Substitutions in a minibinder against propanediol dehydratase

The target was propanediol dehydratase from Syntrophomonadaceae.

Target sequence: MRDLTAKETLSIVVCHEDGESARQLAEYASRGIEEEHMPVLLLPVATGNSIELARLACETSLLAVGVGIDQQGSISLTHFQMPADKPVLHAPSGSDTRKARLMGGNAARLYKRIPFIFE

Starting binder: MTLYFFERKDGNNYYIMMYDEKKNEVIFALSEDGDEVYSDSVRATLEEIEEFAKEEGFEDITR

Here is the predicted structure of the unmutated complex.
């Protein structure tokens, strides 16, 4: 098991499927989180759809907020207190980097308990 | 601090409410056909949100 420190998990977590497409979207989601002044931990995961990856992310996060991104370009945002199969926000397949960055910002806003922004 | 989550599905539209117990505020969001289109917040008590949810067909989905 990779040893994740408490400091590392005191972050909003972004889990992304292996592959260049999901990795790029995850980098932009991370920028969105950082622009909202929140720490982010980026974790590659071998396989999973965005909803499963967001669940893993929020369960890893001590801030209870997770983002999941898959190779199909779907992006999900969730909270630990959501049911395992239901995201708070969900972007279907084919998301671009702009959508990913917005979703990252909304992950931070979920943690702050302030309204989402959909430009 | 505990959030409460309420959802309503209406065809391809998805509505979610997230109630913040400490702030006495609900944040709601609407998605249409997979596109997030609106979000805002309103002050409310949990009792008010539960009654609204019952009246409007929202389900409490909090774990």
């Amino acid at each position: 098991m990779r040893d994740l420190t408490a400091k590392e998990t005191l972050s909003i977590v972004v889990c992304h499927e292996d592959g260049e497409s999901a990795r790029q979207l995850a980098e932009y989601a991370s920028r969105g989180i950082e622009e909202e002044h929140m720490p982010v931990l980026l974790l590659p995961v071998a396989t999973g759809n965005s909803i499963e990856l967001a669940r893993l992310a929020c369960e890893t996060s001590l801030l209870a907020v997770g983002v999941g991104i898959d190779q199909q370009g779907s992006i999900s945002l969730t909270h630990f207190q959501m049911p395992a199969d239901k995201p708070v926000l969900h972007a279907p397949s084919g998301s671009d980097t702009r959508k990913a960055r917005l979703m990252g910002g909304n992950a931070a806003r979920l943690y702050k308990r302030i309204p989402f922004i959909f430009e | 601090m505990t959030l409460y989550f309420f959802e309503r599905k209406d065809g391809n539209n998805y509505y979610i409410m997230m109630y913040d117990e400490k702030k006495n505020e609900v944040i709601f969001a609407l998605s249409e056909d997979g596109d997030e289109v609106y979000s805002d917040s309103v002050r409310a008590t949990l009792e008010e949100i539960e009654e609204f949810a019952k009246e409007e067909g929202f389900e409490d989905i909090t774990r």

All structures and changes in binding described here were predicted by computation, and none was measured.

The first mutant was p.Asp20Tyr + p.Ala29Leu + p.Glu36Trp. On the binder's strands, Asp20 formed a salt bridge with target Arg113, Ala29 lay against target Phe116 and Phe118, and Glu36 touched target Leu89 and Phe118 while hydrogen bonding to the His90 backbone. Predicted affinity decreased sharply from that of the starting design. Both polar interactions disappeared, although Tyr20 and Trp36 kept their neighbours, and Leu29 reached only target Phe116. The lost salt bridge or crowding by three larger side chains may have been responsible.

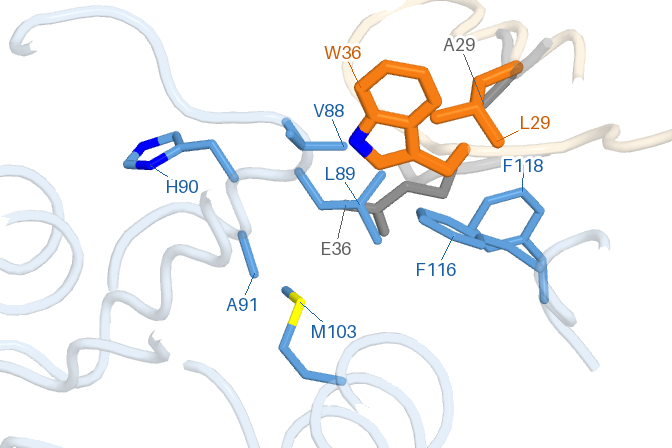
Binder p.Glu36Trp and p.Ala29Leu, with old side chains in gray and new ones in orange, beside target residues in blue, including Leu89, His90, Phe116 and Phe118. Each close-up shows one of several predicted models, with close polar atoms joined by dashes; the text goes by what most predictions agree on, which may be fewer bonds.

In p.Phe5Thr + p.Tyr14Ile + p.Asp35Glu + p.Glu36Lys, binder Glu36 changed along with Phe5, whose ring on the first strand rested against target His79, Gln81 and Met82. Binder Tyr14 only grazed target Pro87 and Val88, and Asp35 had no regular partner. Computed binding went far down, and the binder could no longer be placed reliably. Removing the ring was a plausible cause, as was putting lysine beside a hydrophobic patch.

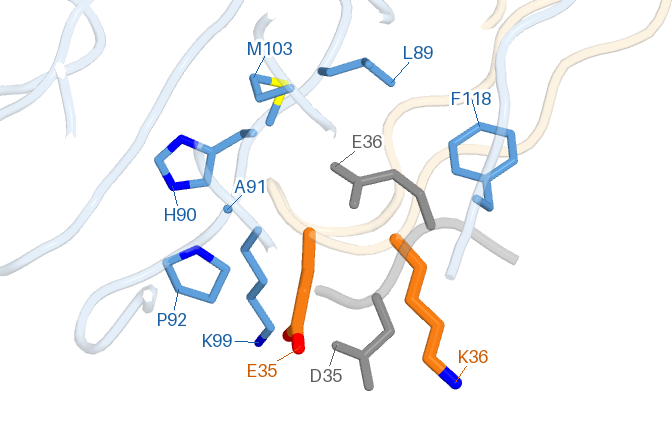
Binder p.Glu36Lys and p.Asp35Glu with target Leu89, His90, Lys99 and Phe118.

The single substitution p.Ile16Tyr altered a second-strand residue that sat against target Met82 and Val88. It was predicted to impair binding severely. No dependable complex emerged, so the new contacts were unknown, but a long aromatic side chain with a polar tip probably did not fit the nonpolar space that isoleucine had filled.

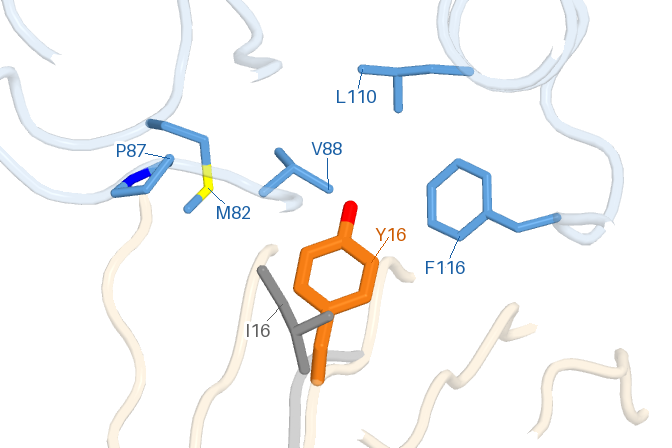
Binder p.Ile16Tyr among target Met82, Val88, Leu110 and Phe116.

Next came p.Met1Leu + p.Phe5Leu + p.Ile16Pro + p.Lys23His. Binder Phe5 and Ile16 both met target Met82, while in the loops Met1 brushed target Gln81 and Lys23 brushed target Lys112 and Arg113. The mutant was predicted to bind much worse, with no clear position on the target. Proline lacks the backbone NH used in strand pairing, which made it the leading suspect, though it was not tested alone.

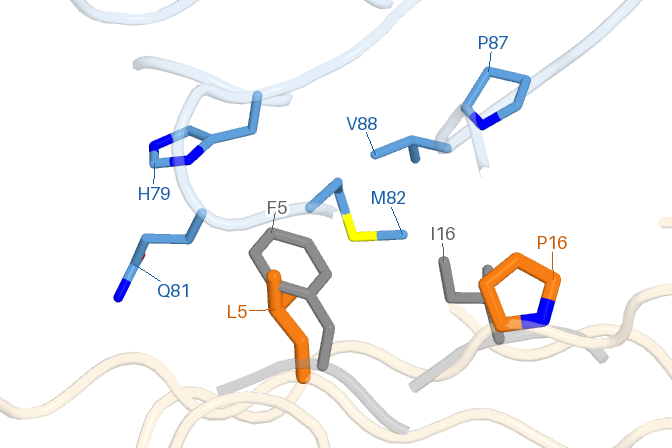
Binder p.Phe5Leu and p.Ile16Pro with target His79, Gln81, Met82 and Val88.

The mutant p.Met1Asp + p.Thr2Ser + p.Tyr14Leu + p.Gly34Leu changed binder residues with only glancing contacts: Met1 and Thr2 to target Gln81, Tyr14 to target Pro87 and Val88, and Gly34 to target His90 and Pro92. The modelled interface deteriorated. Binder Asp1 settled against target Gln81 and Val37 against target Phe118, but neither leucine found a partner, Ile16 left target Met82 and Val88, and Glu36 left target Leu89. Replacing a flexible loop glycine may have helped shift the binder off these hydrophobic contacts.

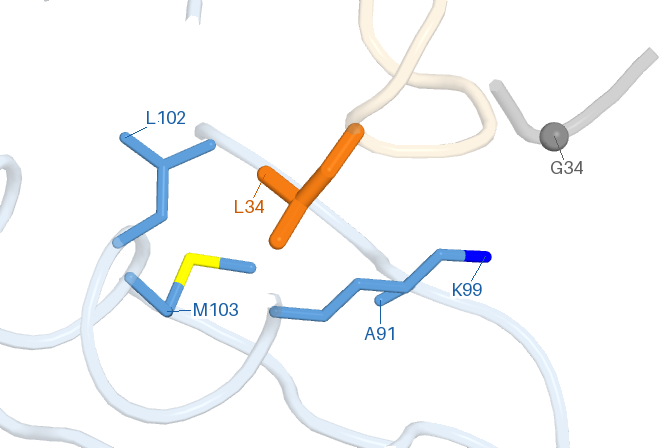
Binder p.Gly34Leu, with the old binder laid onto the new pose, near target Ala91, Lys99, Leu102 and Met103.

With p.Glu7Trp, the first strand gave up a glutamate that formed a salt bridge with target Lys86. Predicted affinity was essentially unchanged, and the substitution was not kept. The tryptophan lay against target Met82 and Lys86, and the binder's own Glu59 took over the salt bridge, while binder Glu36 lost its hold on target Leu89 and His90. Gains and losses apparently cancelled.

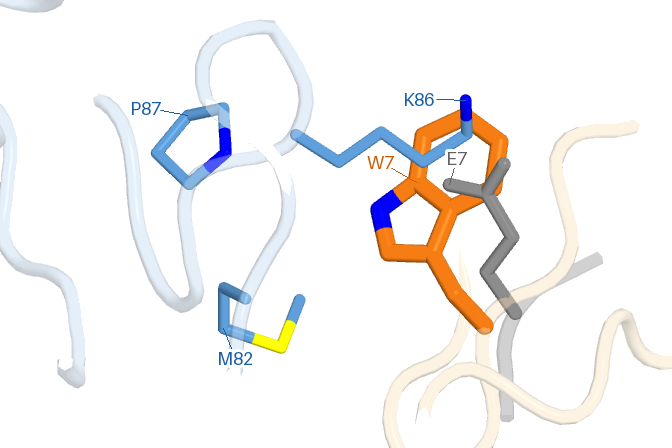
Binder p.Glu7Trp beside target Met82, Lys86 and Pro87.

Of the binder residues changed in p.Asn24Gln + p.Tyr38Glu + p.Glu56His, only Tyr38, on the fourth strand, reached the target, skimming Phe118. Computed binding went down. Glu38 made the same faint contact and the other two positions stayed clear of the target, so the contacts did not explain the decline.

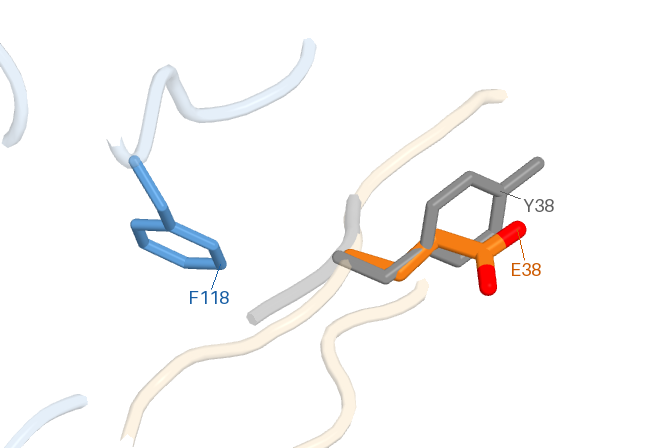
Binder p.Tyr38Glu beside target Phe118.

The combination p.Glu25Asp + p.Ala29Leu + p.Gly34Ala + p.Asp40Pro returned to the binder alanine facing target Phe116 and Phe118. Binder Gly34 lay at the margin near target His90 and Pro92, Asp40 lightly met target Pro115, and Glu25 was outside the interface. Predicted affinity decreased greatly, and no trustworthy bound structure remained. Proline may have disrupted the fourth strand, and leucine at position 29, now present in two poor mutants, may have been too large.

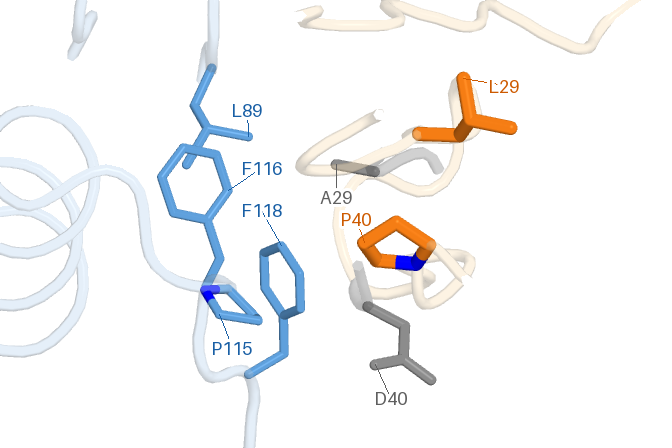
Binder p.Ala29Leu and p.Asp40Pro with target Leu89, Pro115, Phe116 and Phe118.

In p.Tyr14Glu + p.Lys23Pro + p.Val37His + p.Arg63Pro, the first three binder positions had only marginal contacts. The terminal Arg63, although near the positive target Arg55, leaned on target Gln81 and Met82 and shared a main-chain hydrogen bond with that glutamine. This mutant was predicted to bind far worse, and its placement became uncertain. Proline at position 63 could have disturbed the backbone pairing, but the other substitutions could not be excluded.

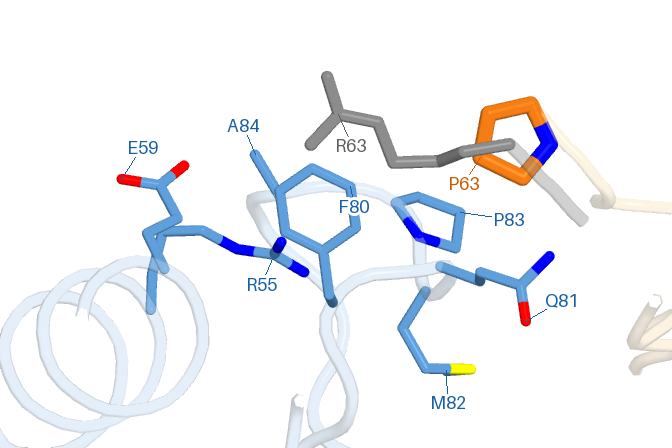
Binder p.Arg63Pro with target Arg55, Glu59, Gln81 and Met82.

On the second strand, p.Met18Phe replaced a methionine in contact with target Leu110. The substitution was predicted to impair binding. Yet the phenylalanine kept that contact and added target Phe116, and binder Lys23 gained a hydrogen bond to the backbone of target Lys112. Extra contacts thus did not guarantee improvement; perhaps the rigid ring fitted this space less comfortably than an aliphatic chain.

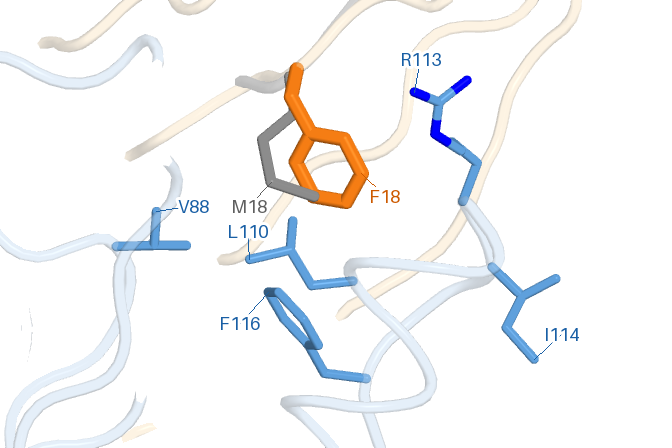
Binder p.Met18Phe among target Leu110, Arg113, Ile114 and Phe116.

The substitution p.Glu36Leu removed the fourth-strand carboxylate that lay by target Leu89 and Phe118 and bonded to the backbone of target His90. Predicted affinity increased, and this mutant replaced the starting binder as the best design so far. Leu36 gave up the hydrogen bond but nestled against target Leu89, Phe116 and Phe118, and binder Thr2 gained a hydrogen bond to target Arg113. A medium-sized nonpolar side chain probably suited this oily patch better than a charge, which is costly to take out of water. The earlier tryptophan and lysine had come with other substitutions and could not be judged separately.

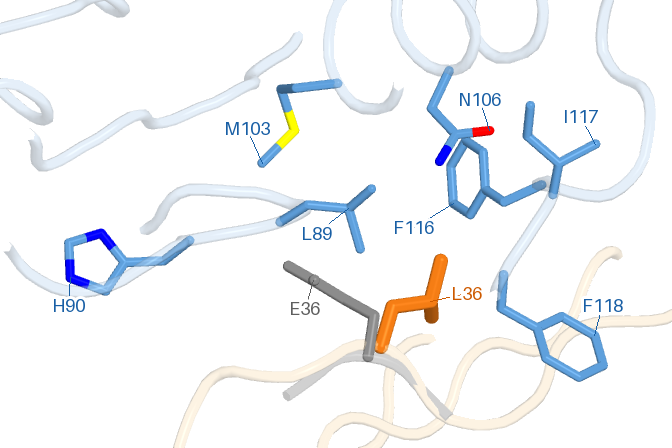
Binder p.Glu36Leu with target Leu89, His90, Phe116 and Phe118.

Onto that design went p.Met18Ile + p.Lys23Arg + p.Ile27Val + p.Tyr38Glu. Binder Met18 had touched target Leu110, and Ile27, on the third strand, target Arg113 and Ile114; Lys23 and Tyr38 were at the fringe. Computed binding went up, and all four substitutions were carried forward. Ile18 met target Phe116 instead of Leu110, Val27 kept both partners, and Arg23 hydrogen bonded to the backbone of target Lys112 despite the nearby charge of Arg113. Binder Thr2 lost its new hydrogen bond. Ile18 and Arg23 were plausible contributors, but neither was isolated, and Glu38 had now appeared in both a worse and a better mutant.

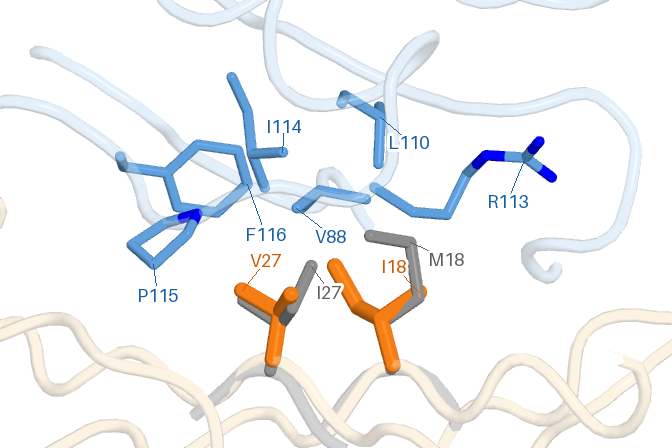
Binder p.Ile27Val and p.Met18Ile with target Leu110, Arg113, Ile114 and Phe116.

The mutant p.Thr2Asn + p.Tyr4Leu + p.Leu30Ile involved little of the interface: binder Thr2 just reached target Gln81, and the strand residues Tyr4 and Leu30 had no lasting contact. The modelled interface improved, making this the best design so far. The new residues were no more engaged than the old, but binder Arg63 gained a hydrogen bond to the backbone of target Phe80. A subtle adjustment of the binder's sheet was possible, though direct contacts offered no explanation.

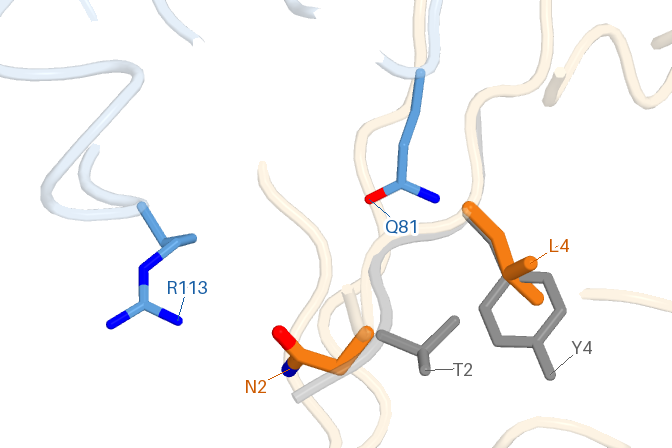
Binder p.Thr2Asn and p.Tyr4Leu with target Gln81 and Arg113.

Then p.Phe5Ile + p.Arg23Lys + p.Ser41Thr altered the binder's ring against target His79, Gln81 and Met82, its arginine bonded to target Lys112, and its serine against target Pro115. Computed binding went down steeply, leaving no convincing arrangement of the two proteins. Every mutant lacking Phe5 had fared this way, which suggested that the flat ring mattered, although it was never replaced alone.

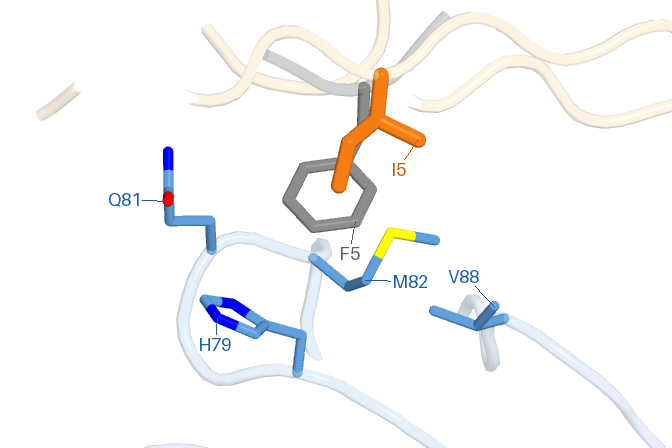
Binder p.Phe5Ile with target His79, Gln81, Met82 and Val88.

With p.Ile16Leu, the binder residue against target Met82 and Val88 was exchanged for its isomer. The mutant was predicted to bind about as well as the best design so far, which retained isoleucine. Leucine preserved both contacts, although a salt bridge that had by then formed between binder Asp35 and target Lys99 was lost. Set beside the tyrosine result, this suggested that size and aliphatic character mattered more here than branching.

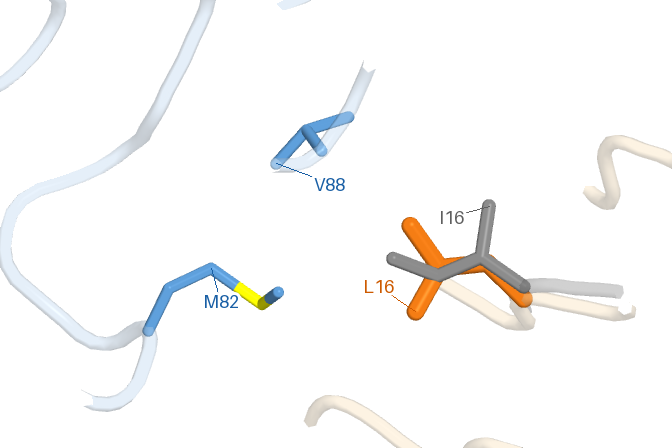
Binder p.Ile16Leu beside target Met82 and Val88.

The substitutions p.Lys22Ile + p.Glu25Thr + p.Glu50Leu removed charges from a binder loop, the third strand and the helix, at positions that did not engage the target. Computed binding stayed level, and none was adopted. The new side chains also remained outside the interface, which probably explained the lack of effect.

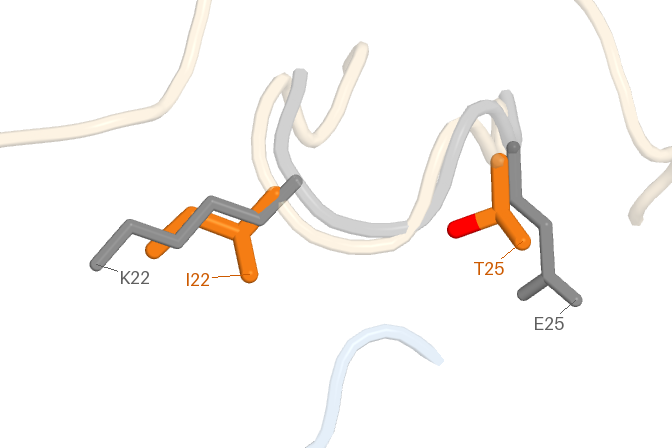
Binder p.Lys22Ile and p.Glu25Thr, with no target residue near enough to be drawn.

On the first strand, p.Lys9Thr replaced a positive side chain lying near the similarly charged target Lys86. Predicted affinity hardly moved, so the lysine stayed. Threonine ended the juxtaposition of charges without finding a partner of its own. Any repulsion had probably been weak, as flexible lysines can turn away into water.

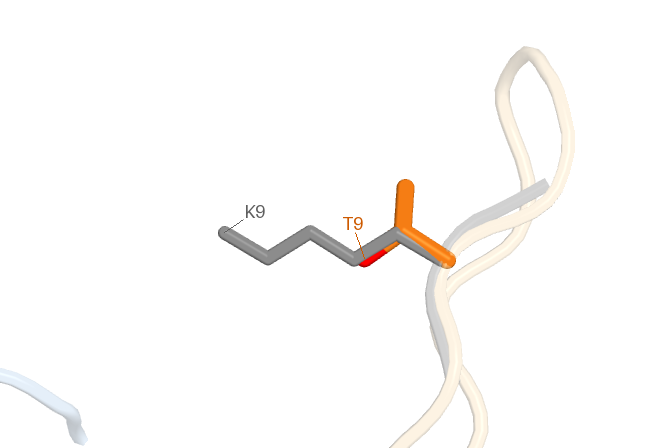
Binder p.Lys9Thr, with no target residue within drawing distance.

The mutant p.Ile16Tyr + p.Asp20Ala + p.Ile61Trp changed binder Ile16, against target Met82 and Val88, Asp20, paired with target Arg113, and the loop residue Ile61, against target Met82 and Pro83. The modelled interface deteriorated drastically, and the binder had no well-defined placement. Tyrosine at position 16 had done as much alone in the starting design and may have sufficed here; losing the aspartate and adding a bulky tryptophan could have compounded it.

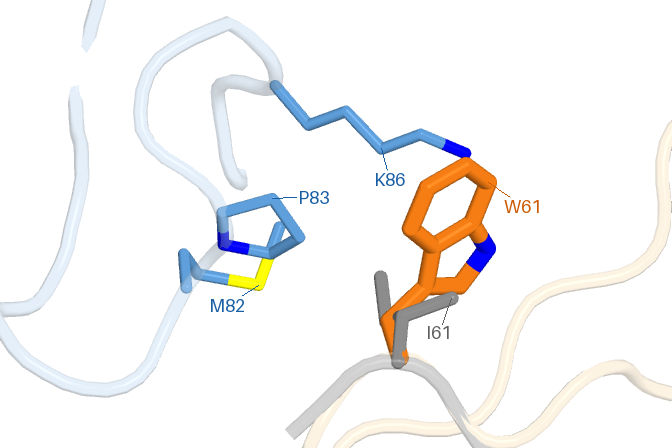
Binder p.Ile61Trp, laid onto the earlier design's pose, with target Met82, Pro83 and Lys86.

The best design overall carried p.Thr2Asn + p.Tyr4Leu + p.Met18Ile + p.Lys23Arg + p.Ile27Val + p.Leu30Ile + p.Glu36Leu + p.Tyr38Glu. It was predicted to bind far better than the starting binder, and its interface was modelled with confidence.

Final binder: MNLLFFERKDGNNYYIMIYDEKRNEVVFAISEDGDLVESDSVRATLEEIEEFAKEEGFEDITR

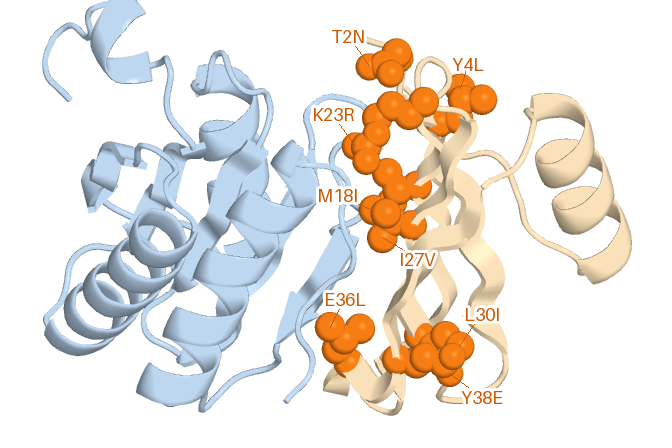
The whole final complex, with the target in pale blue, the binder in pale orange and side chains that differ from the start as orange spheres.

Taken together, the predictions favored a binder sheet that covered two largely hydrophobic regions of the target. Around target His79, Gln81, Met82, Pro83 and Val88, they favored an aromatic residue at binder position 5 and isoleucine or leucine at 16, flanked by Leu3 and Ile61, with backbone hydrogen bonds from binder positions 3 and 63 to target Gln81. Around target Leu89, Ile114, Phe116 and Phe118, they favored leucine at binder position 36, the only gain traced to a single substitution, accompanied by compact aliphatic residues at 18 and 27, a small alanine at 29, and Ser39 bonded to the target backbone.

Polar contacts ringed these regions: binder Asp20 with target Arg113, Arg23 with the backbone of target Lys112, and Arg63 with target Glu59. The salt bridges of binder Glu7 and Asp35 appeared replaceable or dispensable. The predictions disfavored aromatic residues at binder positions 16 and 18 and, less certainly because the substitutions came in groups, loss of Phe5, Asp20 or Gly34, a larger side chain at 29, and proline in the strands or at position 63.